The target is a helix-turn-helix domain-containing protein from Planctomycetota.

Target sequence: MNAWKRWLMQNNADNKLLLNVREAAGLLGISRSFLYELTAKPDFPVPPIQIGAKIMFNKRKWLKWIEMDCPKTREKFEQLQKVGK

Starting nanobody, numbered sequentially along the chain: DVQLVESGGGLVQPGGSLRLSCAYSGSTYNILGMDWYRQAPGKERELVAGIEIDDTDPADSTNYADSVKGRFTISRDSAKNTVYLQMNSLKPEDTAVYYCNAPYVRNNRVGKYWGQGTQVTVSS

Computed backbone of the complex, before any changes:
Amino acid sequence: MNAWKRWLMQNNADNKLLLNVREAAGLLGISRSFLYELTAKPDFPVPPIQIGAKIMFNKRKWLKWIEMDCPKTREKFEQLQKVGK
Amino acid sequence: DVQLVESGGGLVQPGGSLRLSCAYSGSTYNILGMDWYRQAPGKERELVAGIEIDDTDPADSTNYADSVKGRFTISRDSAKNTVYLQMNSLKPEDTAVYYCNAPYVRNNRVGKYWGQGTQVTVSS
């Protein structure tokens, strides 16, 4: 199943989707462990959202972050979004 | 709060094997997984292997650094609150202090609990 393509189509039609850890890490081609390491940094551009004992990520922000070549800090991400509109 | 205690380190010849243990205790409800890191003298700490701690997933999700794939195996025994790292075909470059680490979530932030480390020395 090409879940990536289906997931992208849903994002274009529904702007309320969240990513779980597996999905977020999968989009980067990295492990869950490495994703936890990245998101533990307080200035990571897309802050995690806690739901109970789990974390999720805003899908639109995650995809936008990737589109902008994964800037390393929240400040840089915000700067790039202003320049790109 | 979570306490992590590593054990099983030691001196071993190249090609040998060791099994590290990480016993965890305390308030573990918000633990996202368990990872092994290592740090050799003068180098940065690096991820070695990880395992998800999620009783709702019937298959444990594991991951490994490329340098240890096929040689190291991470596993857990939830009844004993212990995670293991089986290290086979050890090489001198595996010499390091090995740390158990537990990522957790609190107040929309990911944090990490760390053990104190156990020395592994691979020397001929």

All structures and binding effects described here were computed, and none was measured in the laboratory.

The first design combined L32M and D35E in CDR1 with N108H in CDR3. L32 had rested against the target's Y36, while D35 and N108 hydrogen-bonded to its S33 and Q50, respectively. The design came out far behind the start in the prediction. It could not be placed reliably on the target, so no single mutation could be blamed.

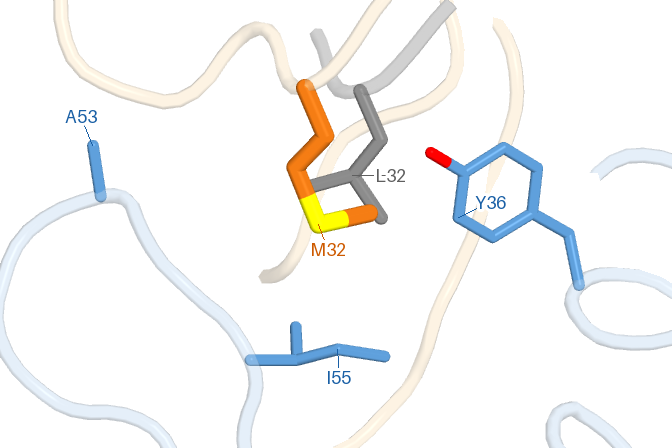
L32M near target Y36, A53 and I55, with the old side chain gray, the new one orange and target residues blue. The close-ups each come from a single predicted structure, whose polar contacts are dashed; the text goes by what most predictions agree on, which may be fewer bonds.

Next came G50L in CDR2, with V105A and N108G in CDR3. G50 had only grazed the target's S33, V105 lay against its Q50, A53 and I55, and N108 bonded to Q50. The predicted effect was strongly negative, and the binding mode became uncertain. Trimming CDR3 may have removed support along the target's strands, or leucine may have crowded S33.

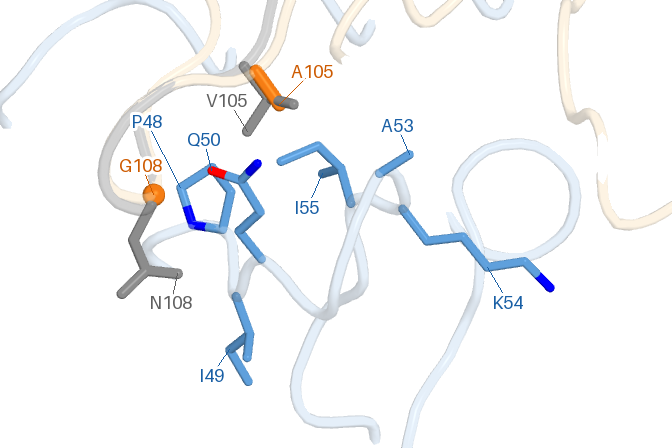
V105A and N108G beside target Q50, A53 and I55.

E52D shortened a CDR2 acid that formed a salt bridge with the target's R32, and K112L replaced a CDR3 lysine lying against target E37. The pair was predicted to improve binding and became the parent. D52 kept the bridge, L112 met target A40, and the binder's D35 settled closer against target S33. Leucine plausibly suited the nonpolar surface at A40, though either mutation could have supplied the gain.

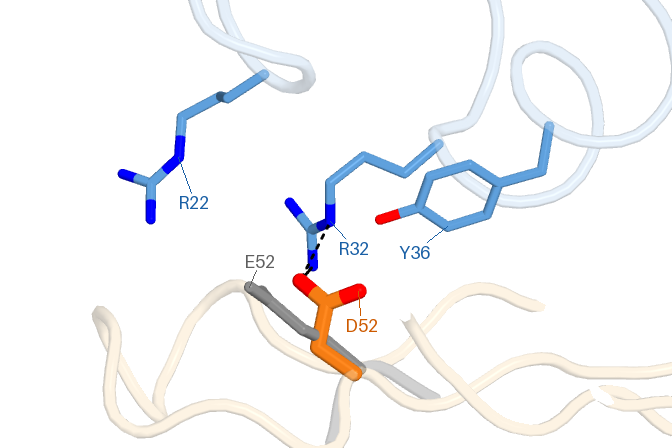
E52D with target R22, R32 and Y36.

On that parent, L32N, T56A and L112F were tried together. L32 had contacted the target's Y36, T56 in CDR2 had brushed K54, and L112 had touched A40. This design came out behind in the prediction. N32 hydrogen-bonded to target K54 and the backbone of A53, and F112 reached Y36 as well as A40, but the binder's V105 lost A53. The new polar bonds may not have repaid the loss of leucine against the tyrosine ring.

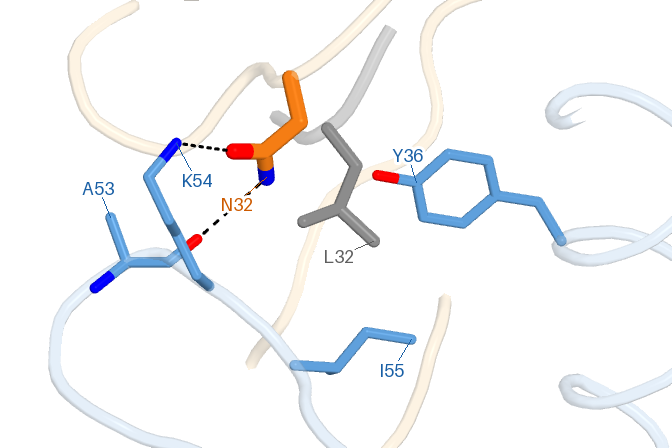
L32N among target Y36, A53, K54 and I55.

D55S changed a CDR2 residue with no steady contact, and V110I enlarged a CDR3 residue seated on the target's Y36, T39 and A40. Together they were predicted to impair binding. I110 additionally reached target P48 and I55, but the binder's D54 lost its salt bridge to K54, and N63 and V105 slipped from target S31 and A53. Those losses may have outweighed the extra packing.

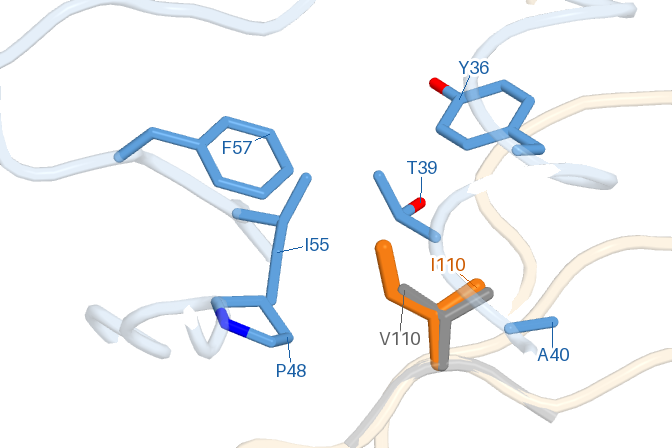
V110I with target Y36, T39, A40, P48 and I55.

The following design carried N30R in CDR1 and P103Y in CDR3. N30 had lightly touched the target's A53, and P103 had lain against Y36. The mutations were predicted to diminish binding sharply. No dependable complex emerged; both side chains were much larger, and tyrosine also removed proline's restraint on the loop.

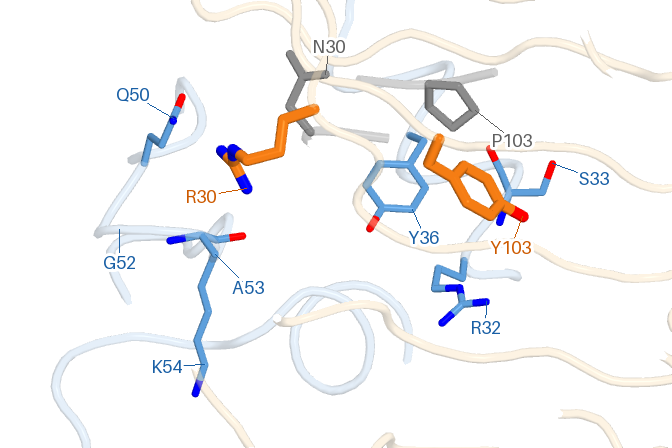
N30R and P103Y near target Y36, Q50 and A53.

D35G, N107R and V110N came next. D35 had hydrogen-bonded to the target's S33, the backbone of N107 in CDR3 had bonded to Q50, and V110 had covered Y36, T39 and A40. The prediction put this design far behind the parent, without a trustworthy placement. Deleting a hydrogen-bonding side chain and putting an amide on a largely nonpolar patch were both plausible costs.

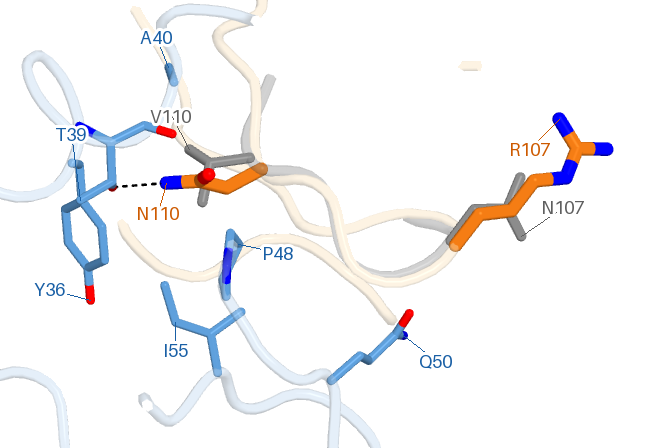
V110N and N107R with target Y36, T39, A40 and Q50.

V110I was then combined with T28S and G33A, at CDR1 positions that had no steady target contact; V110 still sat on target Y36, T39 and A40. The predicted effect was positive, and this became the parent. I110 again extended to P48 and I55, and A33 grazed target R32 and Y36. The binder's D35 gained a salt bridge to R32 and L112 reached E37, although some packing around target S31 to S33 loosened. Since V110I had also appeared in a losing design, its companions evidently mattered.

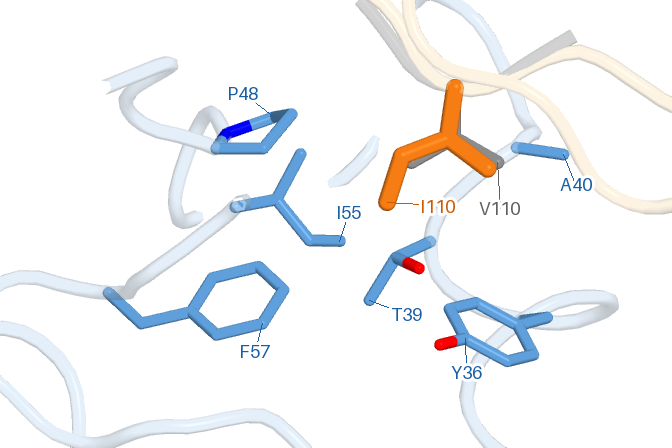
V110I beside target Y36, T39, A40, P48 and I55.

N30Y and A33Y put aromatic rings into CDR1, where N30 had no steady partner and A33 just reached the target's R32 and Y36. The predicted effect was severely negative. The model found no convincing arrangement, perhaps because a position that accommodated glycine or alanine had no room for tyrosine.

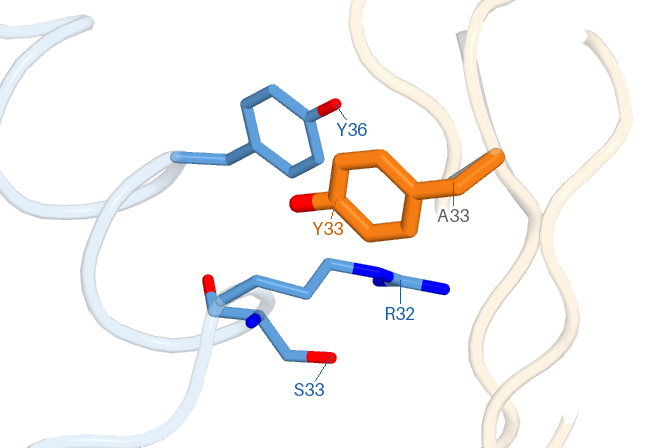
A33Y laid onto the parent's pose, with target R32, S33 and Y36.

Another design joined D52G, T56Q and L112V. In the parent, D52 bridged the target's R22 and R32, T56 leaned on K54, and L112 spanned Y36, E37 and A40. It was predicted to impair binding. G52 merely skimmed R32, Q56 left K54, V112 hardly reached A40, and the binder's I110 lost Y36. New bonds to R32 from framework residues S61 and N63 apparently could not replace the missing charge and packing.

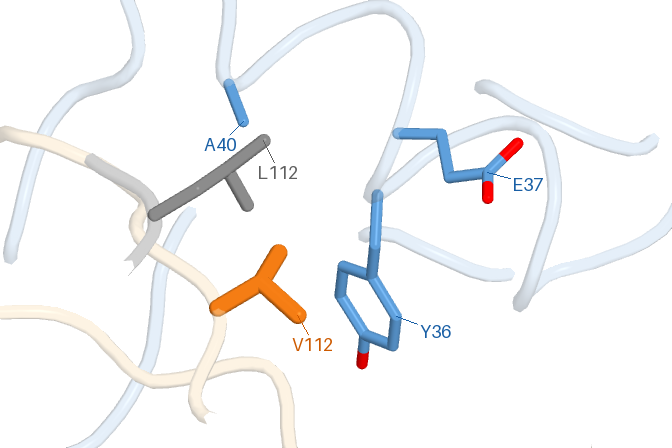
L112V with target Y36, E37 and A40.

N30S, I110L and L112Y followed. N30 had no steady contact, whereas I110 filled the target surface from Y36 to I55 and L112 lay on Y36, E37 and A40. This combination was predicted to diminish binding greatly, and its position on the target was unresolved. The CDR3 patch may be sensitive to shape, since leucine branches differently from isoleucine and tyrosine adds considerable bulk.

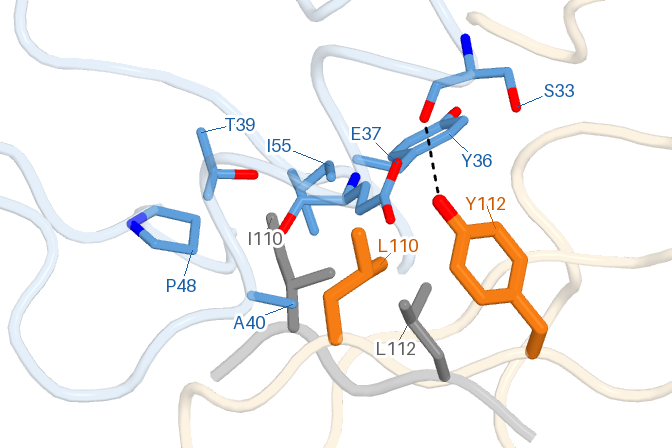
I110L and L112Y near target Y36, E37, A40, P48 and I55.

N30T was paired with G111T in CDR3. N30 still lacked a steady partner, and G111 had brushed the target's A40. The pair was predicted to boost binding and was carried forward as the parent. T30 now rested on target A53, while T111 made no lasting contact. The binder's R45 lost a salt bridge to E37, and L47 and I110 lost S33 and T39, so the contacts did not readily explain the gain. Threonine's β-branch may have steadied either loop.

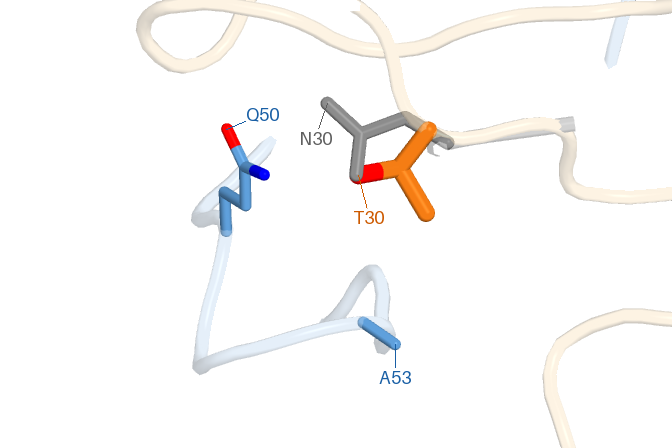
N30T with target Q50 and A53.

D35K reversed the charge of a residue that bridged the target's R32 and hydrogen-bonded to S33. It came with D54S, at a CDR2 position loosely touching target Y36, A53 and K54. The design fell far behind in the prediction. K35 kept the S33 bond and paired with target E37 instead, S54 made no steady contact, the binder's D52 lost R22, and I110 lost Y36. Removing acids and adding lysine probably matched this basic part of the target poorly.

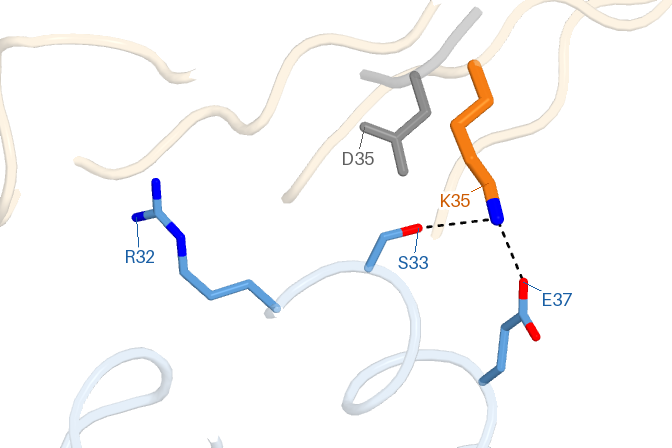
D35K among target R32, S33 and E37.

T30L and T56M introduced larger hydrophobic side chains where T30 sat on the target's A53 and T56 grazed K54. Their predicted effect was negative. L30 touched the same alanine and M56 found no steady partner, so the added bulk seemed to buy nothing, though the contacts offered no clear cause for the decline.

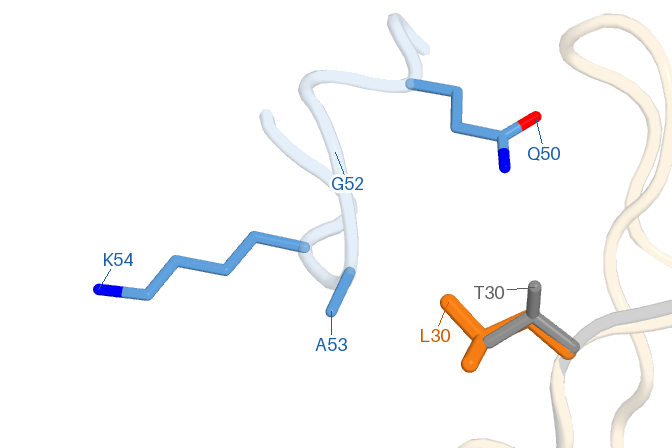
T30L near target Q50, G52, A53 and K54.

D52N and D55N neutralized CDR2 acids. D52 had bridged the target's R22 and R32, and the backbone of D55 had bonded to K54. The pair was predicted to impair binding. N52 kept only a hydrogen bond to R32, and N55 lost its contact. Although the binder's D57 now bridged R22 and T56 met K54, the similar shape of asparagine suggested that charge was what mattered here.

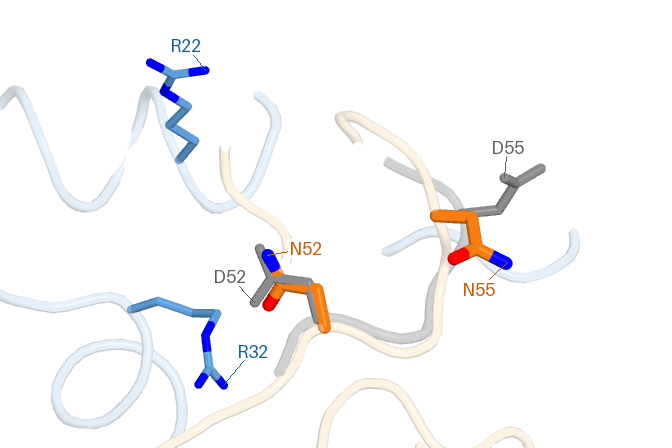
D52N and D55N with target R22 and R32.

T30S, P58Q and P103G were tested together. T30 had contacted the target's A53, P58 in CDR2 had skimmed R22, and P103 had rested on Y36. The design came out far behind in the prediction and had no reliable docking geometry. Replacing the prolines may have loosened both loops, while serine and glycine offered less surface for packing.

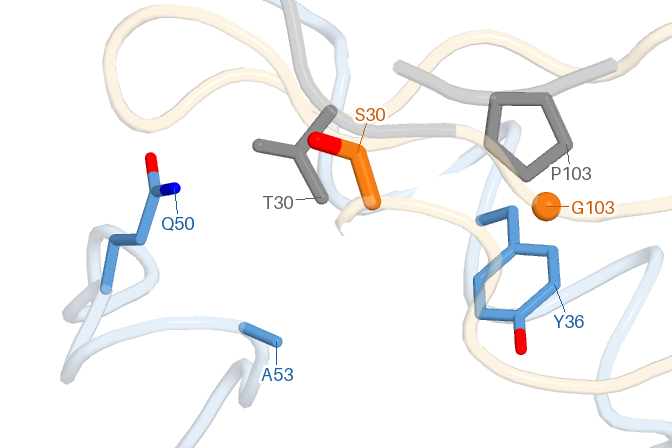
T30S and P103G with target Y36, Q50 and A53.

The best design overall was therefore the parent that arose with N30T and G111T, which also carried E52D, K112L, T28S, G33A and V110I. It came out far ahead of the start in the prediction, with a confidently modelled interface.

Final sequence: DVQLVESGGGLVQPGGSLRLSCAYSGSSYTILAMDWYRQAPGKERELVAGIDIDDTDPADSTNYADSVKGRFTISRDSAKNTVYLQMNSLKPEDTAVYYCNAPYVRNNRITLYWGQGTQVTVSS

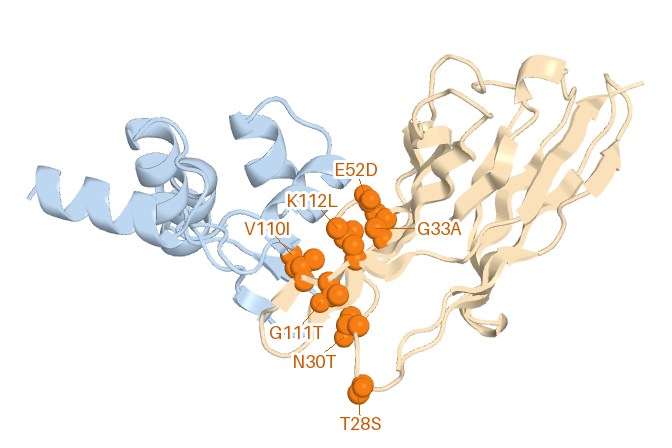
The final complex, with the target pale blue, the binder pale orange and side chains that differ from the start as orange spheres.

The predictions favored a binder that surrounded the target's Y36 with medium-sized nonpolar side chains: L32, P103, I110 and L112. I110 extended this cover to target A40, P48 and I55, and V105 lay on Q50 and I55. Beside that patch, they favored acids at binder positions 35 and 52, facing target R32 and R22, with D35 also bonding to S33. The best design further retained hydrogen bonds from N107 and N108 to target Q50, from framework Y37 to E37, from the D55 backbone to K54, and from D57 and S61 to R22. Small residues suited the CDR1 edge, with threonine at 30 and alanine at 33.

The changes to avoid, by the same predictions, were neutralizing or reversing the acids, replacing P103 or N108, putting polar residues at 32 or 110, shrinking L112, and adding aromatic bulk at 30, 33, 103 or 112. Because mutations were always tested in groups, these preferences remain inferences, firmest where different substitutions at one position pointed the same way.